The target is a sigma-70 family RNA polymerase sigma factor from the Bacillus cereus group.

Target sequence, possibly a single domain: MAKAIEDVRVMSDEEFMSKYENLVHHFIWKRYKGRLDIVKGNTGLEMEDLVQCGMIGLIKARRDFNPNLGYQFSTYAIPKIHGEVGKLIMNSHKIKVPRTLYILRGK

Starting nanobody, numbered sequentially along the chain: QVQLVESGGGLVQAGGSLTLSCVASGRTDDDHNMGWFRQAPGKEREFVAAISAFNGKKNYADSVKGRFTISRDDAKNTVYLQMNSLKPEETAVYYCAAAEYDYGTFSASEFDYWGQGTQVTVSS

Predicted starting complex, target first:
């Protein structure tokens, strides 16, 4: 049978975090485990920083979730988690590389 | 796409032991949570054991704790279920399953990929 759409907005905070915290850990680990050295080099961020940021994305997803649209919460949340972490990485680069210098680096 | 193939089922006497294997294939299949479920005739598929991809944590149904052990060998893309002290009521088809992400529970509905199953029969 199709899964019922869970309205995560009516859960207690404790119930919500207990259920969905591991989604963030798993997604971040899966997305960045092969690129962590590059991310650390460019930004100084550690895995723990990325996970903490992903938790912010999860909380925003809970706030904005509409169970009447027919999507499971996890389907809605993953892009929000991804987007928050991407913004953190972009905004945390140690050295802003001008477009001209970036092109020369590639040659 | 993940494909799962179970093996190791068979007939065993009560009190005996059996090891099930599940070979996974597909890209990045070492990044899925892996689990075992079982289904006896006329019953719903029930959770047996799972192992988390990101932290290696193992989880077991209360009915099998202390007797069953899940493990994985990422180099072989294989998940094992060691079953000791088997009971006749554990006669069932055992299924290997994979979940793309950890959704916080061990409901069958949270697993995305399933093997065809292997029969385990425990005679009294």
């Amino acid at each position: 049978m199709a899964k019922a759409i869970e309205d995560v907005r009516v859960m207690s905070d404790e119930e919500f975090m207990s259920k969905y915290e591991n989604l963030v850990h798993h997604f971040i680990w899966k997305r960045y485990k092969g690129r962590l050295d590059i991310v650390k080099g460019n930004t100084g961020l550690e895995m723990e920083d990325l996970v903490q940021c992903g938790m912010i994305g999860l909380i925003k997803a809970r706030r904005d979730f509409n169970p009447n649209l027919g999507y499971q919460f996890s389907t809605y949340a993953i892009p929000k988690i991804h987007g928050e972490v991407g913004k953190l990485i972009m905004n945390s680069h140690k050295i802003k590389v001008p477009r001209t210098l970036y092109i020369l680096r590639g040659k | 796409q993940v494909q799962l193939v179970e093996s190791g089922g068979g007939l065993v006497q009560a009190g005996g032991s059996l090891t099930l294997s599940c070979v996974a294939s597909g890209r990045t299949d070492d990044d899925h949570n892996m689990g075992w479920f079982r289904q006896a005739p006329g019953k719903e598929r029930e959770f047996v054991a799972a192992i988390s991809a990101f932290n290696g944590k193992k989880n077991y149904a209360d009915s099998v704790k202390g007797r069953f052990t899940i493990s994985r060998d990422d180099a072989k893309n294989t998940v094992y279920l060691q079953m000791n002290s088997l009971k006749p009521e554990e006669t069932a088809v055992y299924y290997c399953a994979a979940a793309e992400y950890d959704y916080g529970t061990f409901s069958a509905s949270e697993f995305d990929y399933w093997g065809q199953g292997t029969q385990v029969t425990v005679s009294s």

All structures and outcomes here are computed, so any statement about binding is a prediction rather than a measurement.

The starting design is the first reference. Its CDR3 residue Asp102 touches the target's Asn22 and hydrogen-bonds through the backbone with Leu23 and His26, while its Gly104 grazes the target's Lys19. What happens with D102H and G104S together?

Result: A large predicted loss, with no reliable placement of the nanobody. Either a bulky histidine or the loss of glycine's flexibility could disturb the loop.

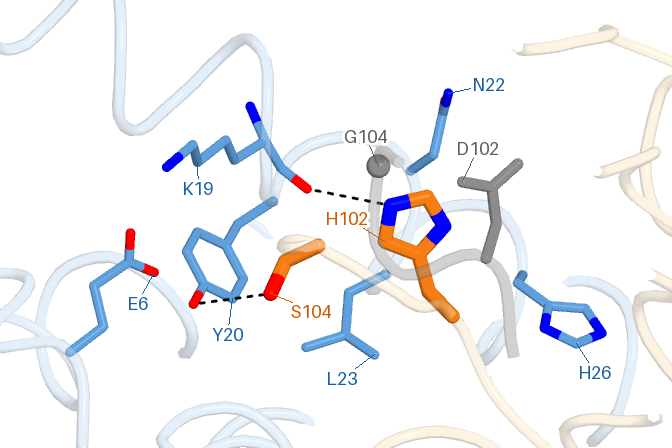
D102H and G104S near target Lys19, Asn22, Leu23 and His26, with old side chains gray, new ones orange and target residues blue. Only one of the repeated predictions is pictured each time, with dashes for its possible hydrogen bonds; the discussion ignores those that don't recur across predictions.

The binder's Phe54, in CDR2, lies against target Asn22, His25, His26 and Trp29, and its Glu100, in CDR3, forms a salt bridge with target Lys30. How does a variant with F54Y and E100Q fare?

Result: The predicted loss is large, and the binding mode becomes uncertain. Glutamine cannot keep the salt bridge, but the added tyrosine hydroxyl may also contribute.

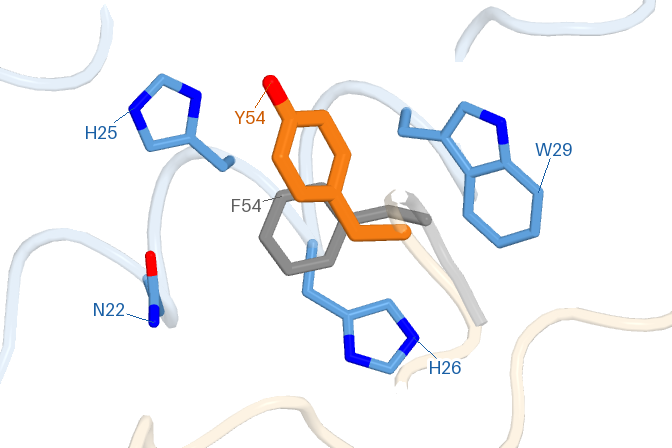
F54Y, overlaid on the reference's pose, with target Asn22, His25, His26 and Trp29.

In CDR1, the binder's Asn33 only brushes target His26. What does N33D do?

Result: It brings a large predicted loss and no dependable model of the complex. So faint a contact does not explain this, though the new charge may be poorly accommodated among the binder's loops.

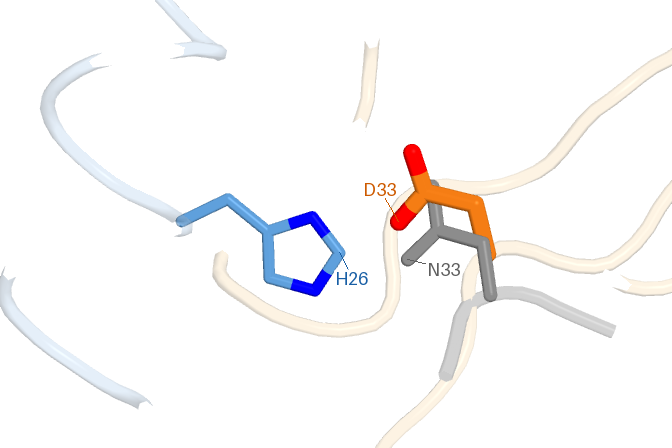
N33D beside target His26.

What if N33L is paired with G104A, at binder positions that just reach target His26 and Lys19, respectively?

Result: A large predicted loss, with no trustworthy pose. These residues may matter more for loop shape than for contact, though their effects cannot be separated here.

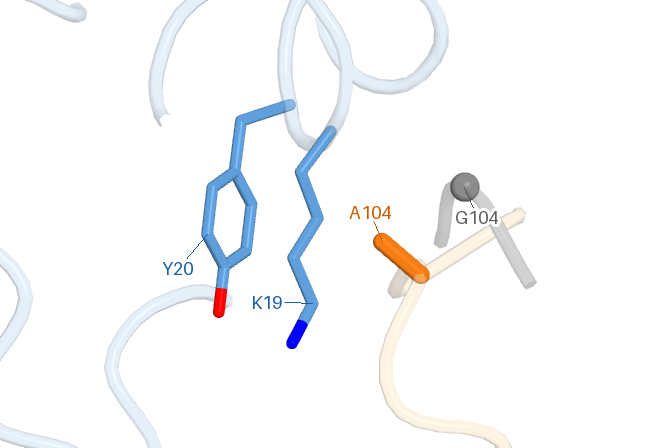
G104A near target Lys19 and Tyr20.

In CDR2, the binder's Ala53 rests on target Trp29, and its Phe54 spans target Asn22, His25, His26 and Trp29. What comes of A53P with F54A?

Result: A predicted gain, and this variant becomes the reference. Pro53 and Ala54 both sit against His26 and Trp29. The binder's Asn55 now hydrogen-bonds to target Asn22, while its Lys57 touches Asn22 and bonds to the backbone of target Ser18. The salt bridge from binder Asp30 to target Lys33 disappears, as does the packing of binder Asp102 against His26 and Tyr103 against Leu23. A stiffer, less bulky CDR2 may settle closer to the helix.

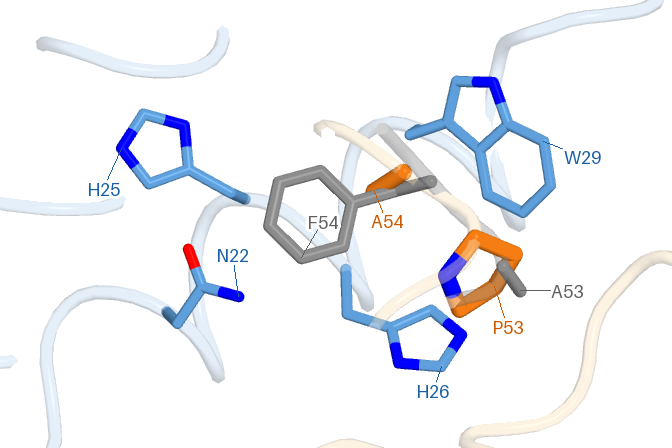
A53P and F54A with target Asn22, His25, His26 and Trp29.

The binder's Tyr101, in CDR3, nestles among target Leu23, His26, Phe27, Lys30 and Ile78. How does Y101V compare?

Result: The model shows a large predicted loss and cannot place the binder with confidence. Valine is hydrophobic but probably too short to fill this largely nonpolar patch.

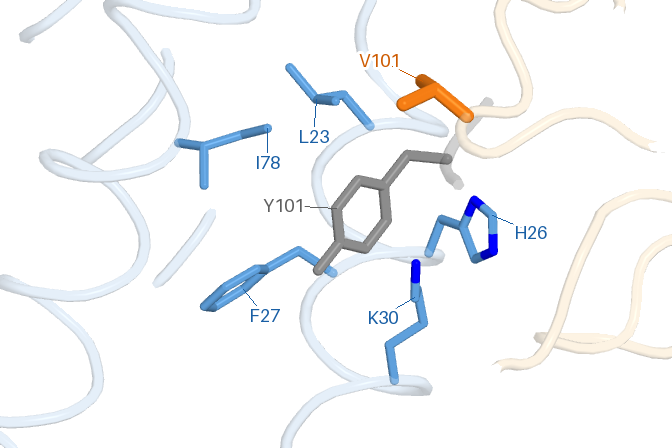
Y101V amid target Leu23, His26, Phe27, Lys30 and Ile78.

In the reference, CDR2's Ser52 hydrogen-bonds to target Asn22. What is the effect of S52N?

Result: A predicted loss. The binder's Asn52 bonds to the backbone of Asn22 and touches target His26, but the hydrogen bonds from binder Lys57 to Ser18 and binder Asp102 to Asn22 vanish. The longer side chain seems to disrupt a polar network that serine fits.

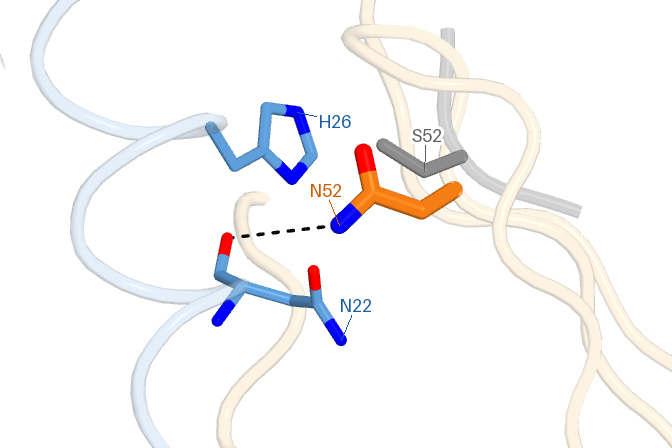
S52N with target Asn22 and His26.

The binder's Ala54 lies against target His26 and Trp29. What does A54Y bring?

Result: This change gives a predicted loss. Tyrosine keeps Trp29 but trades His26 for target His25, suggesting that the ring does not fit where the methyl group sits.

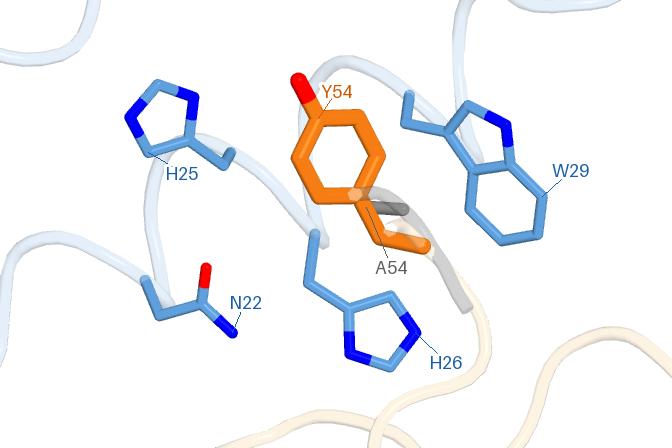
A54Y with target Asn22, His25, His26 and Trp29.

The binder's Pro53 touches target His26 and Trp29, and its Asp102 now hydrogen-bonds to target Asn22 and, through the backbone, His26. What about P53W with D102M?

Result: A large predicted loss, with no credible docking. Tryptophan may crowd the helix, and methionine lacks aspartate's polar end, so either could be responsible.

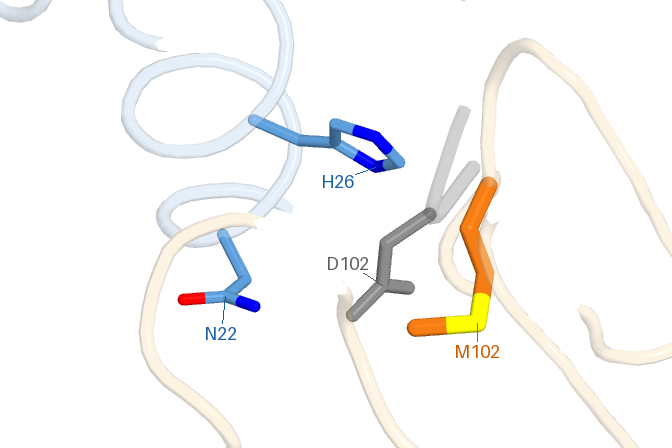
D102M, overlaid on the reference's pose, with target Asn22 and His26.

How do D102T and G104S fare, replacing the binder's aspartate that bonds to target Asn22 and His26 and its glycine that skims target Lys19?

Result: The pair yields a large predicted loss and an unresolved binding mode. Ser104 also appears with His102 in the first variant, so it could account for both outcomes, but so could removing Asp102.

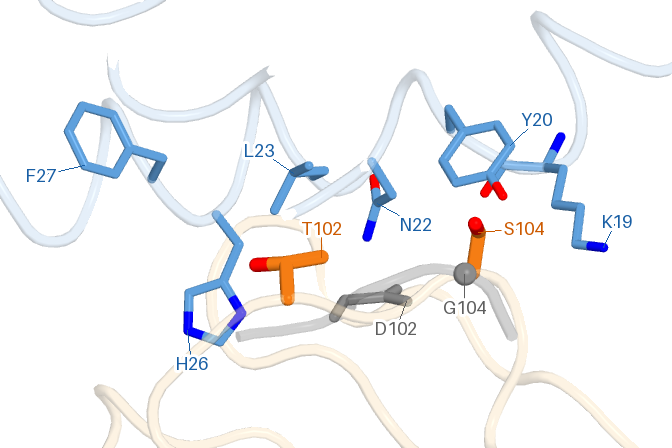
D102T and G104S, overlaid on the reference's pose, near target Lys19, Asn22, Leu23 and His26.

Where the binder's Ala54 meets target His26 and Trp29, A54F restores the starting residue while keeping Pro53. How does it compare?

Result: A predicted loss. Phenylalanine regains target Asn22 and His25, but binder Asn55 and Lys57 lose their links to Asn22 and Ser18. This isolates position 54: beside Pro53, alanine is favored over both rings tried, perhaps because it lets the whole loop seat better.

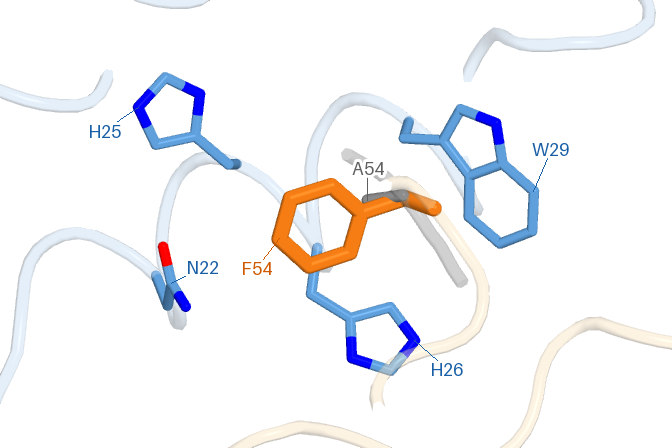
A54F with target Asn22, His25, His26 and Trp29.

What happens when Y101R replaces the binder's tyrosine among target Leu23, His26, Phe27, Lys30 and Ile78?

Result: There is a large predicted loss, and no convincing complex emerges. Arginine has the reach, but would probably put a positive charge among nonpolar side chains and close to Lys30.

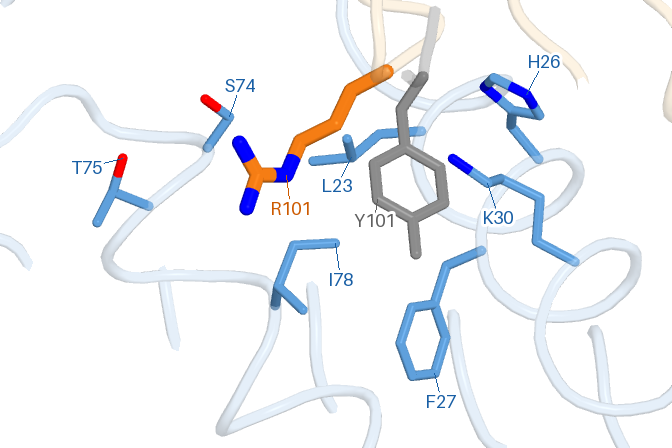
Y101R with target Leu23, His26, Phe27, Lys30 and Ile78.

And what does Y101L do to that same tyrosine, set among target Leu23, His26, Phe27, Lys30 and Ile78?

Result: A predicted gain, so Leu101 joins Pro53 and Ala54 in the reference. Leucine keeps Leu23, His26 and Phe27 and gives up Lys30 and Ile78, while the binder's Tyr103 takes over Ile78. It apparently reaches deeper than valine while leaving more room for its neighbor than tyrosine does.

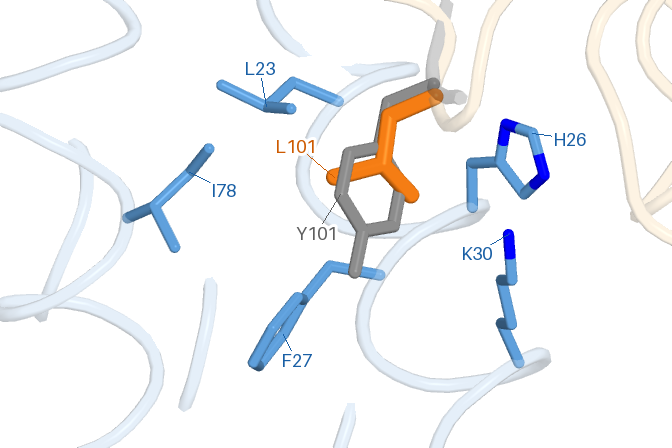
Y101L with target Leu23, His26, Phe27, Lys30 and Ile78.

The binder's Tyr103, in CDR3, now leans on target Ser74 and Ile78. What follows from Y103N?

Result: A large predicted loss follows. Asparagine only grazes target Tyr20, Leu23 and Ser74, and a regained backbone hydrogen bond between binder Asp102 and Leu23 does not compensate. The ring's broad surface is probably needed to cover this spot.

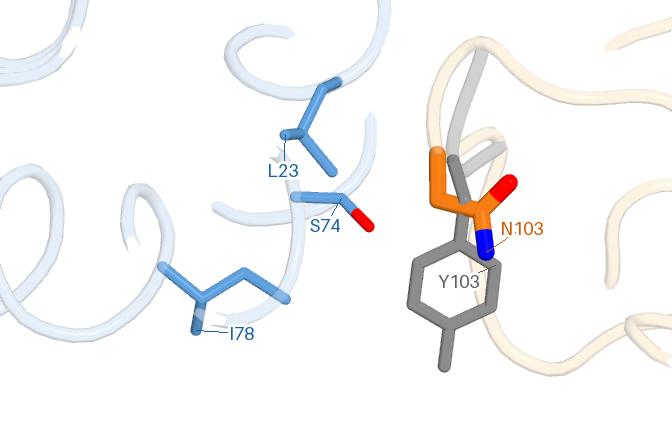
Y103N with target Leu23, Ser74 and Ile78.

The binder's Asn33 lightly touches target His26, and its Thr105, in CDR3, lightly touches target Lys19 and Tyr20. How does N33L with T105Y turn out?

Result: A large predicted loss. Leu33 still only brushes His26, while Tyr105 lies against target Lys3 and Lys19. Binder Asp102 gains packing with target Asn22, and binder Ala54 loses His26. These shifts do not explain the size of the loss, although every variant replacing Asn33 has fared poorly.

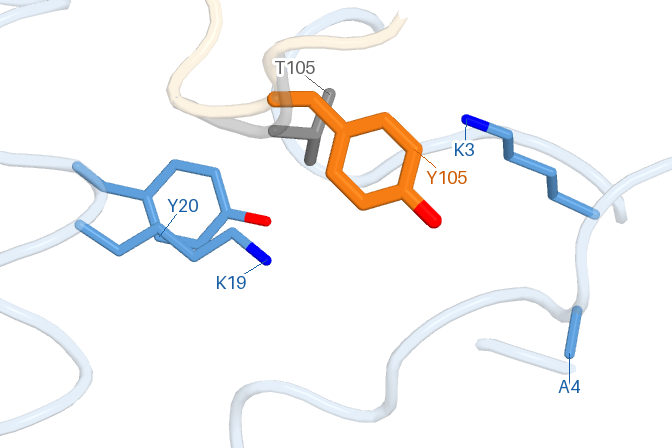
T105Y with target Lys3, Ala4, Lys19 and Tyr20.

The binder's Asp31, in CDR1, forms a salt bridge with target Lys30, touches Lys30 and Trp29, and makes a backbone hydrogen bond to His26. Its Ala54 meets His26 and Trp29. What do D31S and A54G do together?

Result: They produce a large predicted loss. Ser31 keeps everything except the salt bridge, and Gly54 retains only a faint touch of Trp29. The salt bridge from binder Asp30 to target Lys33 returns, without making up the difference. The missing charge, the missing methyl group or both could be the cause.

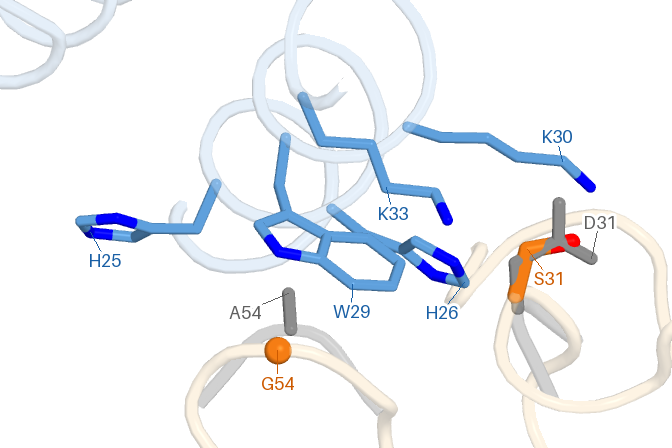
D31S and A54G with target His25, His26, Trp29, Lys30 and Lys33.

The binder's Leu101 sits against target Leu23, His26 and Phe27. What is the effect of L101D?

Result: A large predicted loss, leaving the binder's position in doubt. Aspartate branches like leucine, but burying its charge against Leu23 and Phe27 is likely to be costly.

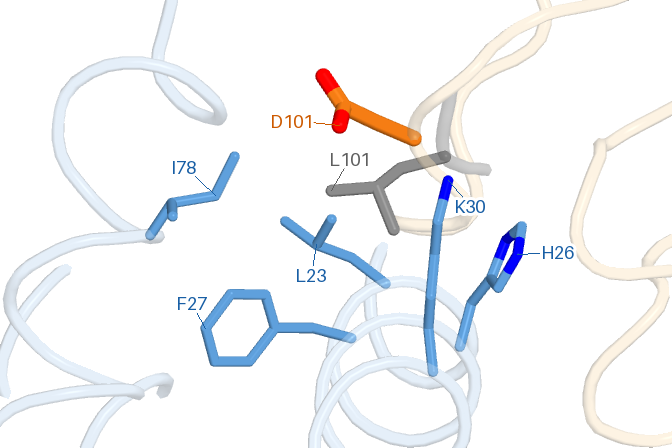
L101D, overlaid on the reference's pose, with target Leu23, His26, Phe27, Lys30 and Ile78.

The best design overall carries A53P, F54A and Y101L. It shows a predicted gain over the start, and its interface is modelled with moderate confidence.

Final sequence: QVQLVESGGGLVQAGGSLTLSCVASGRTDDDHNMGWFRQAPGKEREFVAAISPANGKKNYADSVKGRFTISRDDAKNTVYLQMNSLKPEETAVYYCAAAELDYGTFSASEFDYWGQGTQVTVSS

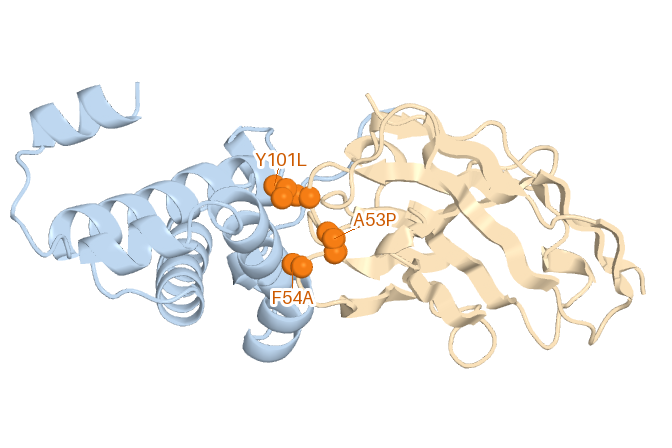
The final complex, target pale blue and binder pale orange, with side chains that differ from the start as orange spheres.

The predictions favor a binder that follows the target's helical surface from Ser18 to Lys30. In CDR3, they favor a medium-sized hydrophobic side chain at 101, leucine being the best tried, against target Leu23, His26 and Phe27, with the ring of Tyr103 covering target Ser74 and Ile78. In CDR2, they favor compact Pro53 and Ala54 against target His26 and Trp29, and small, polar Ser52 bonding to target Asn22, supported by binder Asn55 and Lys57. The binder's acidic Asp31 and Glu100 pair with target Lys30 and appear worth keeping, as do its Asp102 and Gly104, though none of these was changed alone.

The predictions disfavor a charge or a short side chain at binder position 101, aromatic bulk at 54, and asparagine at 52 or 103. They also argue against replacing binder Asn33, despite how little it touches the target.